Mutating a nanobody against Mu-like prophage protein gp37

The target is gp37 from Enterobacterales: MITTIEDALCLRLHEGLGLMVSDVVSWDVMTDDLAVILGRLPGAFVTFTGITSSVAHDTRRTRYKVSGRFGVYVADYNLRENEAIRHGGVRLDEPGCYRMVRAVRRLLSGQDLGLNIGCLQPATVRPVTNRVFSEQAVAMYECLFDTTWYEDTLPNRSWPVPPDSDDLPDMDFVRWQGRMDAPVPPHHSTHGAFSIDGEVVAQDIVNHQKTTETSDD

The starting binder is a nanobody: QVQLVESGGGMVQPGGSLRLSCAASGFDFSSYFMSWVRRAPGKGPEWVSTIGRNGGPTSYADSVKGRFTISRDNAKNTLYLQMNSLKPEDTALYYCTAAKEVYFNSIGGGFDYWGQGTQVTVSS

Folding the sequences together gives this model.
Amino acid sequence: MITTIEDALCLRLHEGLGLMVSDVVSWDVMTDDLAVILGRLPGAFVTFTGITSSVAHDTRRTRYKVSGRFGVYVADYNLRENEAIRHGGVRLDEPGCYRMVRAVRRLLSGQDLGLNIGCLQPATVRPVTNRVFSEQAVAMYECLFDTTWYEDTLPNRSWPVPPDSDDLPDMDFVRWQGRMDAPVPPHHSTHGAFSIDGEVVAQDIVNHQKTTETSDD
Amino acid sequence: QVQLVESGGGMVQPGGSLRLSCAASGFDFSSYFMSWVRRAPGKGPEWVSTIGRNGGPTSYADSVKGRFTISRDNAKNTLYLQMNSLKPEDTALYYCTAAKEVYFNSIGGGFDYWGQGTQVTVSS
Repeated sequence: MITTIEDALCLRLHEGLGLMVSDVVSWDVMTDDLAVILGRLPGAFVTFTGITSSVAHDTRRTRYKVSGRFGVYVADYNLRENEAIRHGGVRLDEPGCYRMVRAVRRLLSGQDLGLNIGCLQPATVRPVTNRVFSEQAVAMYECLFDTTWYEDTLPNRSWPVPPDSDDLPDMDFVRWQGRMDAPVPPHHSTHGAFSIDGEVVAQDIVNHQKTTETSDD
Repeated sequence: QVQLVESGGGMVQPGGSLRLSCAASGFDFSSYFMSWVRRAPGKGPEWVSTIGRNGGPTSYADSVKGRFTISRDNAKNTLYLQMNSLKPEDTALYYCTAAKEVYFNSIGGGFDYWGQGTQVTVSS
């Protein structure tokens, strides 16, 4: 869900901002490569900032309502910090950061992005200060947005079962060889596990054993 | 070594359908936005469609909305374009492209990887 929301934000902003920005980027917060930012100004950068809460949706605790927060960072040159050669660039051309903040909040507030999520709620807007940004004369603003989605639980003391389709999220347990209730052979590029009569059939070691940890609630 | 290999192009009559495929190798396919870009004779590149990393979010150029469907299979490292109700104006060389970023204008400077293209010709 997190990656899906980030990608939907990127695609929405791409269509809506048009030429106001040079690029819309899914920003990897684990990298310090500011060359991506500096090469993309004026720019918008999308990242997941965190889960703020997870609350049981029902008394059975089969589903949790997750509250998540996403950041849209808008950045442009601030030519007051660099007097040398940037006089005709960003200061003369629209947009400035405030125009981009307004546009981003206009495009995203109240939108579900065509996803099964709560409509985006605009949250805080704050300047982002950084020594490198100051040295490069870059102004950046963080625009936060809140949404919600649901996450299903496994039954207590159970393990994932192989999914029916390679595009389902639980396929990651097959790909990374995690423990599963119906053991699946180690297979990094398969159409997933075979199942005959409700058991995983022989990609590995347990063709004839069925271990069922059913939690009938 | 990064490779993007397109297939499924050919000749088709107006109103016909084609399905393009793009086999990817040499990079982490599921970490990239995948796009189709086309180049008609005598014209510059035109962005056609983009799909998000998990295959859920999609975006289309207005000229192809409702006729074309982009999809991906991350287990097979393969991108697809289903093209229905084809028009003579769809005649072009179709490129598979990959990028870490989403682009506003489908101009080549921002895509990290490009295929060689597959020809689609729509004529009676």

The site spans a target helix carrying D7, C10, L11 and H14, the loop from G18 to S22, and the strand from D23 to S26. The binder's CDR1 and CDR2 meet the helix, while CDR3 reaches across all three. Residues are numbered sequentially along each chain, not by an antibody scheme.

All structures and outcomes here are computed predictions, and experiments might show otherwise. Each trial mutates the incumbent, the best binder so far.

Trial 1. Is V102→W in CDR3 a predicted improvement in binding?

Result: No, a large regression. The valine sits against target C10, L11 and H14, and its backbone hydrogen-bonds to that of target V24. The variant cannot be placed reliably, which suggests that tryptophan is too bulky for this space between helix and strand.

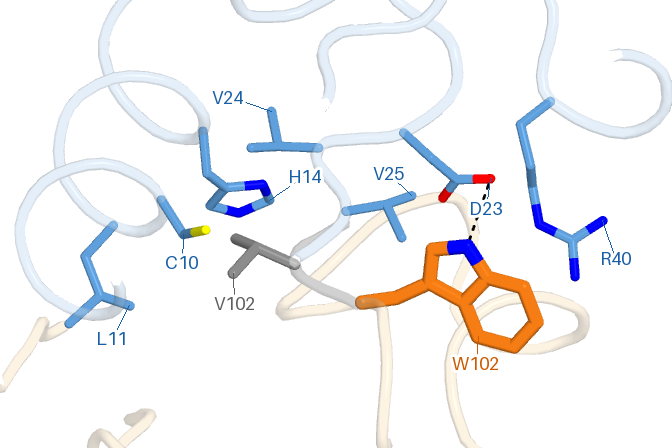
V102→W beside target C10, L11, H14 and V24, with the old side chain gray, the new one orange and target residues blue. Only one of the repeated predictions is pictured each time, with dashes for its possible hydrogen bonds; only those that persist from model to model count as bonds in the text.

Trial 2. How does F33→H + S59→K + Y103→E stack up against the incumbent on predicted binding?

Result: Far behind it. In the incumbent, F33 rests on target D7 and C10, S59 hydrogen-bonds to target E15, and Y103 lies against target D23. Glutamate might repel D23, but with no dependable model of the complex, the cause stays open.

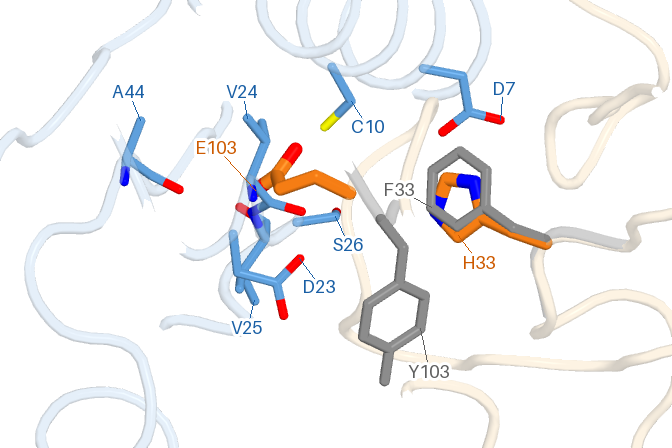
Y103→E and F33→H, overlaid on the incumbent's pose near target D7, C10 and D23.

Trial 3. Is G56→R + E101→I + N105→G predicted to strengthen or weaken binding?

Result: To weaken it greatly. Binder G56 has no steady contact, E101 forms a salt bridge with target R40, and N105 grazes target L19. Isoleucine cannot keep that bridge, but the variant's placement is uncertain and no single mutation can be blamed.

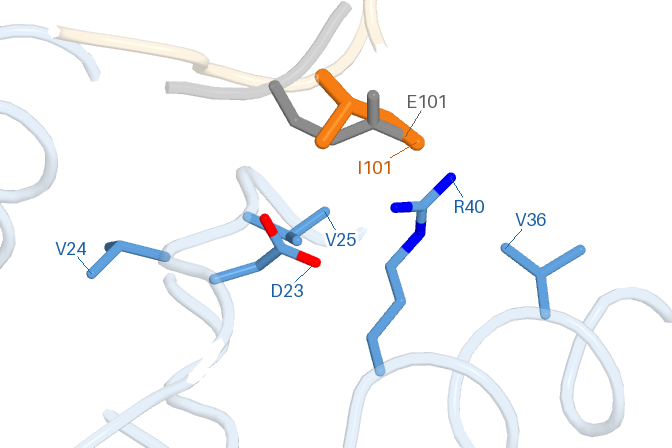
E101→I near target D23, V25 and R40.

Trial 4. Does G52→K + S59→N in CDR2 improve predicted binding?

Result: No, it is much worse. G52 only brushes target D7 and L11, while S59 meets target L11 and E15. Lysine may crowd the helix and asparagine may disturb the bond to E15, though the new contacts cannot be read with confidence.

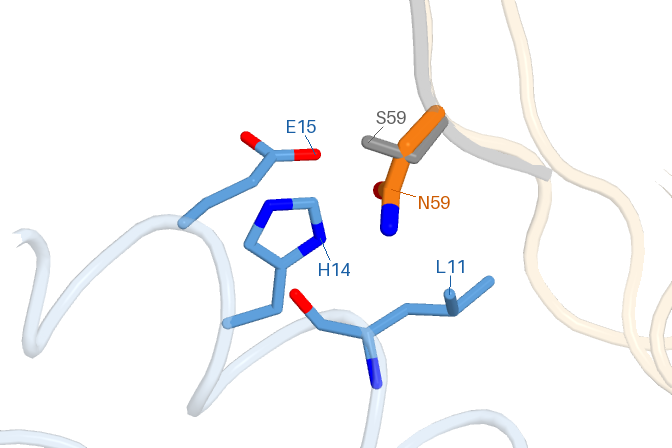
S59→N, overlaid on the incumbent's pose near target L11, H14 and E15.

Trial 5. Where does F33→G + R53→Y stand on predicted binding?

Result: Far behind the incumbent, with no reliable pose. R53 in CDR2 forms salt bridges with target E6 and D7 and a hydrogen bond with target S26. Tyrosine lacks its charge, and glycine removes the CDR1 ring lying against D7. Either loss could matter.

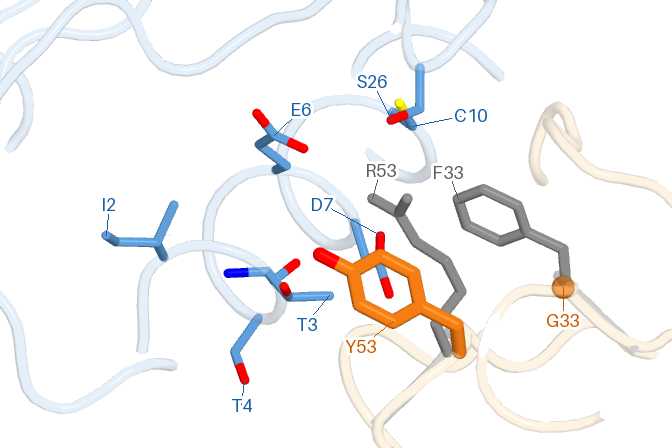
R53→Y and F33→G, overlaid on the incumbent's pose near target E6, D7, C10 and S26.

Trial 6. Is F33→N + R53→N expected to strengthen or weaken binding?

Result: To weaken it sharply, leaving its position unresolved. Asparagines can hydrogen-bond, but probably replace neither the ring's packing on the helix nor arginine's long, charged reach to target E6 and D7.

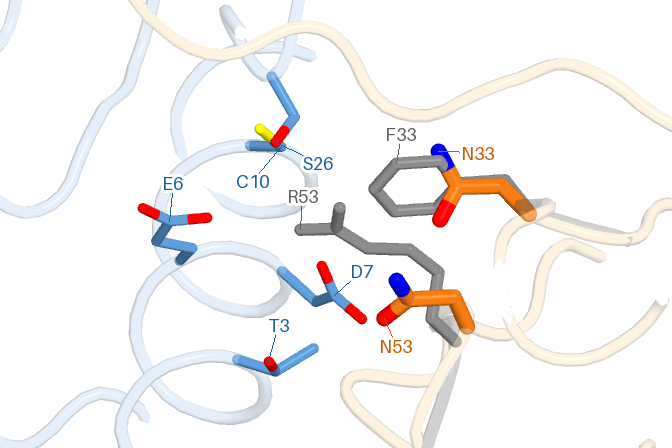
R53→N and F33→N, overlaid on the incumbent's pose near target E6, D7 and C10.

Trial 7. Is G52→R + P57→S a predicted improvement?

Result: No, a large regression, without a trustworthy pose. Binder P57 nestles against target T4, D7 and A8. Serine may loosen CDR2, while arginine may not fit where glycine skims the helix.

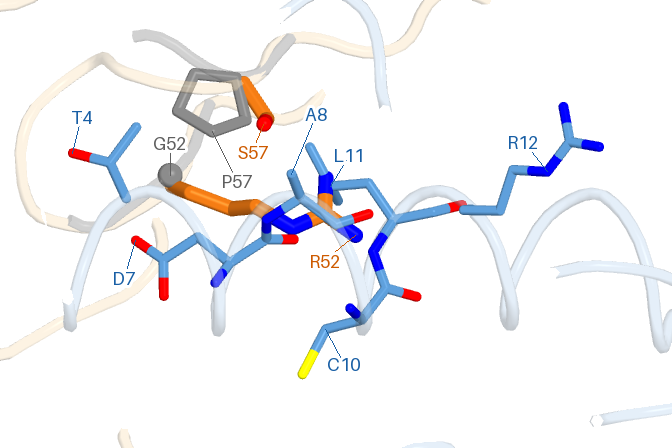
P57→S and G52→R, overlaid on the incumbent's pose near target T4, D7, A8 and L11.

Trial 8. How does T50→L + R53→H compare on predicted binding?

Result: Far behind the incumbent. Binder T50 touches target L11, where leucine would need more room. Histidine is shorter than arginine and mostly neutral, so probably suits target E6 and D7 poorly. No clear pose emerges to test either idea.

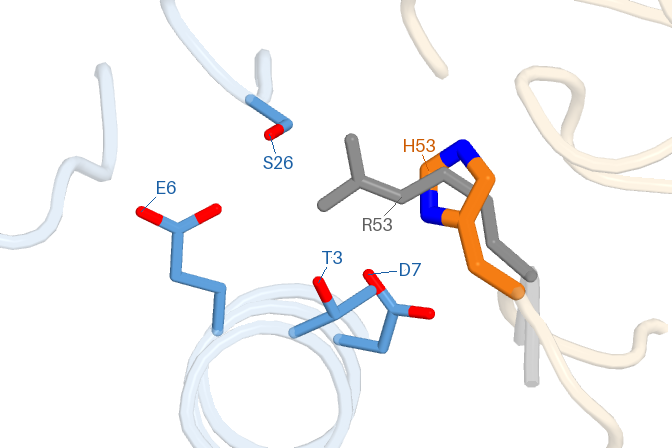
R53→H, overlaid on the incumbent's pose near target E6, D7 and S26.

Trial 9. Is R53→K + N54→S predicted to strengthen or weaken binding?

Result: To weaken it greatly, and the variant finds no dependable placement. Lysine keeps the charge but may not span target E6, D7 and S26 as arginine's branched tip does. Shortening N54, which rests on target T3, could also be responsible.

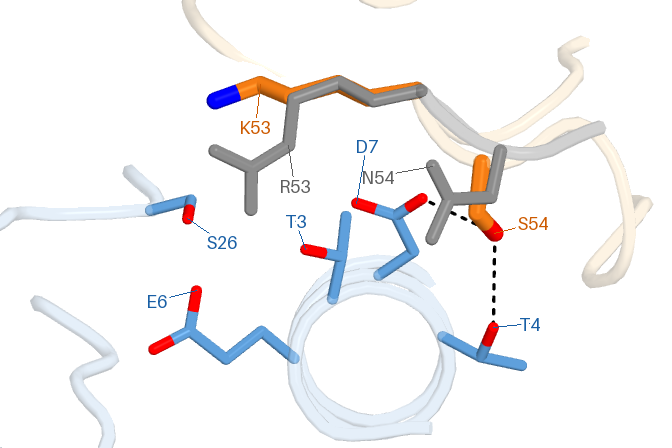
R53→K and N54→S near target T3, E6, D7 and S26.

Trial 10. Does F104→K in CDR3 improve predicted binding?

Result: No, it is about the same, so the starting design remains the incumbent. Phenylalanine contacts target H14, G18 and V21 through V24, whereas lysine just brushes H14 and S22. The contacts do not explain the tie, but the ring appears dispensable.

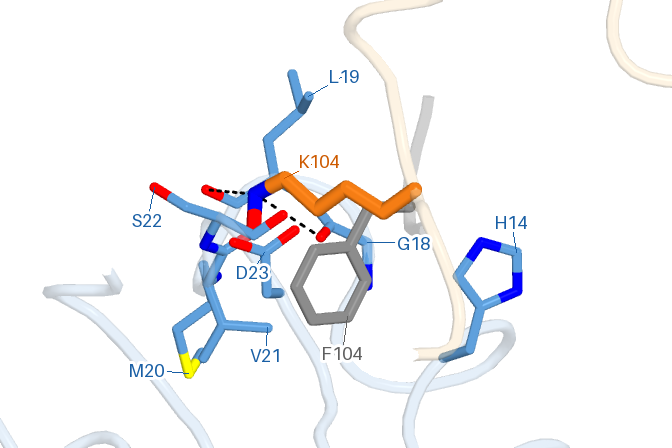
F104→K near target H14, G18, V21 and S22.

Trial 11. How does S59→N alone stack up on predicted binding?

Result: Far behind the incumbent. Serine fits against target L11 while hydrogen-bonding to target E15. The variant has no reliable pose, perhaps because the larger amide cannot match that geometry. This mutation alone could account for trial 4, so the effect of G52→K remains unknown.

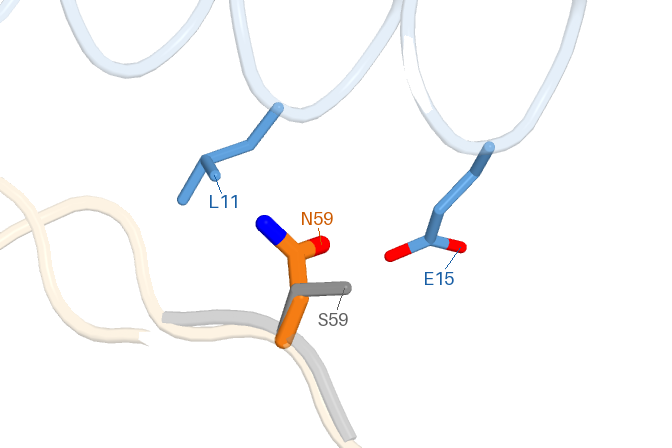
S59→N, overlaid on the incumbent's pose near target L11 and E15.

Trial 12. Is P57→E expected to strengthen or weaken binding?

Result: To weaken it greatly. A rigid ring against target T4, D7 and A8 gives way to a flexible acid. The new contacts are uncertain, but repulsion from D7 and a looser CDR2 are plausible causes.

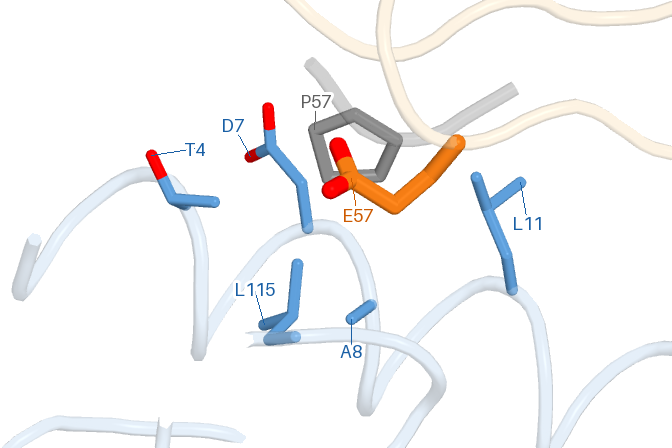
P57→E near target T4, D7 and A8.

Trial 13. Is E101→N in CDR3 a predicted improvement?

Result: Yes, and it becomes the incumbent. Glutamate pairs with target R40 but also sits near the target's acidic D23. Asparagine gives up the salt bridge and keeps the contact with target V25, so relief of repulsion may outweigh the loss. Nearby, binder N105 gains a hydrogen bond to the backbone of target G18, while F104 loses contact with target V21, S22 and D23.

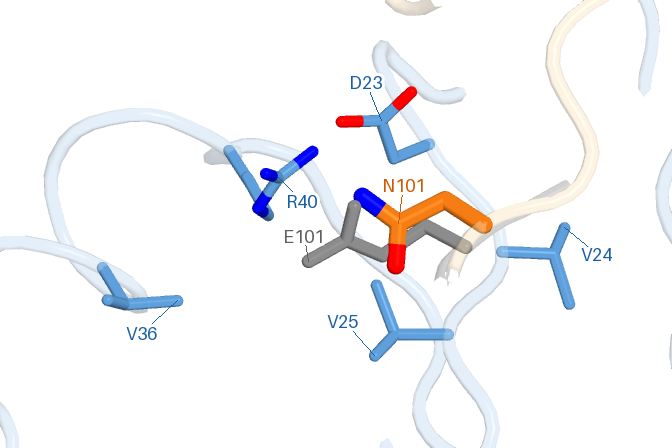
E101→N near target D23, V25 and R40.

Trial 14. How does V102→L + F104→N + N105→R compare on predicted binding?

Result: Ahead of the incumbent, and all three are carried forward. L102 keeps valine's contacts. F104 had rested on target L11 and H14; N104 hydrogen-bonds to H14's side chain and to the target backbone at H14, G18 and S22.

N105 had bonded to target G18 and touched L19. R105 instead bonds to the target backbone at L19, M20, S22 and D93, and lies along V21 and P42. This wider polar network plausibly explains the gain, though the trial credits no mutation individually.

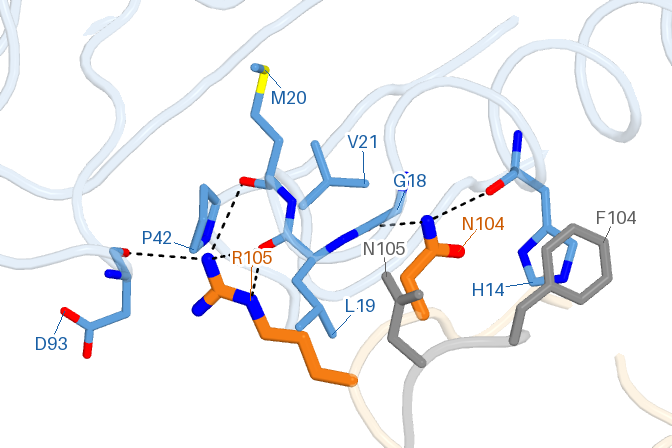
N105→R and F104→N near target H14, G18, L19, M20 and D93.

Trial 15. Is G56→Q + F111→Y predicted to strengthen or weaken binding?

Result: To strengthen it, so both are kept. Where glycine had no steady contact, Q56 in CDR2 lightly touches target T4, D7 and L115. Position 111 in CDR3 makes no lasting contact before or after, and binder F33 loses touch with target C10. These contacts do not explain the gain.

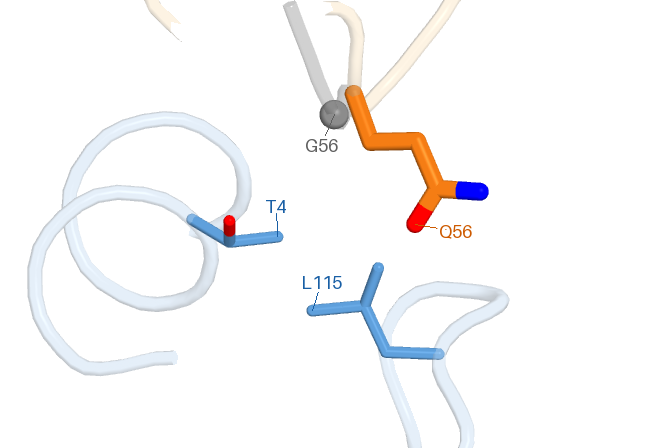
G56→Q near target T4 and L115.

Trial 16. Does R105→G improve predicted binding?

Result: No, it is a regression, and arginine stays. Glycine loses the hold on the target's L19 to S22 loop, P42 and D93. Binder N104 gains a bond to the backbone of target V21, but loses its bond to H14's backbone and its packing against H14 and V21. Arginine seems both to grip the target and to position its neighbour.

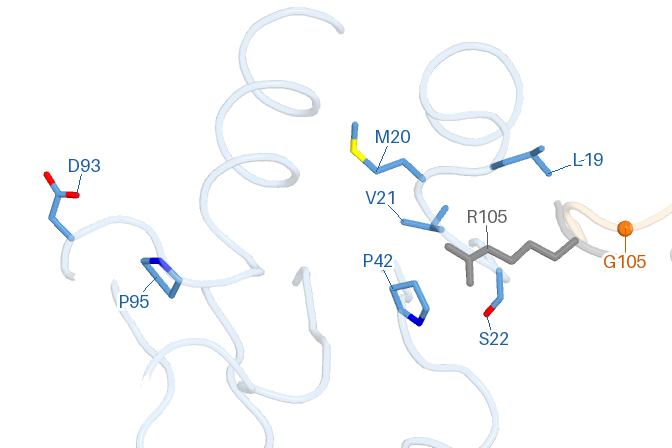
R105→G near target L19, M20, S22, P42 and D93.

The best design carries G56→Q + E101→N + V102→L + F104→N + N105→R + F111→Y. Its interface is modelled confidently, and it is predicted to bind far better than the start.

Its sequence is: QVQLVESGGGMVQPGGSLRLSCAASGFDFSSYFMSWVRRAPGKGPEWVSTIGRNGQPTSYADSVKGRFTISRDNAKNTLYLQMNSLKPEDTALYYCTAAKNLYNRSIGGGYDYWGQGTQVTVSS

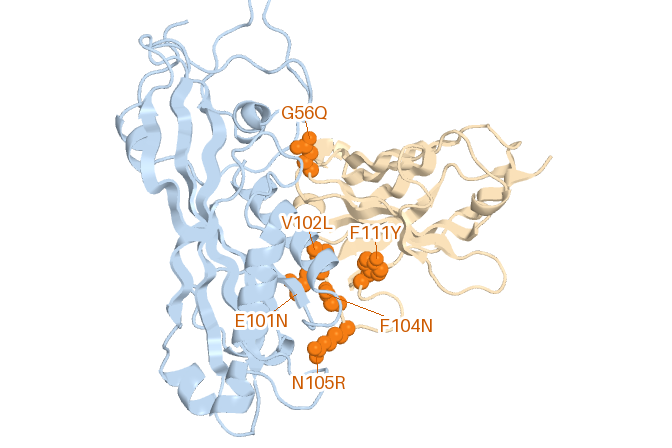
The final complex, with the target pale blue, the binder pale orange and the mutated side chains as orange spheres.

Along the target helix, the predictions favor keeping the binder's aromatic F33, small S59 by target E15, rigid P57, and positively charged R53 against target E6 and D7. Avoid asparagine at 59 and glutamate at 57. The case for F33 and R53, and for compact residues at 50 and 52, is less direct because they changed only in combinations.

In CDR3, the predictions favor neutral asparagine over an acid at 101, near target D23, and a medium aliphatic side chain at 102, avoiding tryptophan. Position 104 needs no ring: asparagine there, together with a long arginine at 105, offers the hydrogen bonds that suit the exposed backbone of the target's G18 to S22 loop.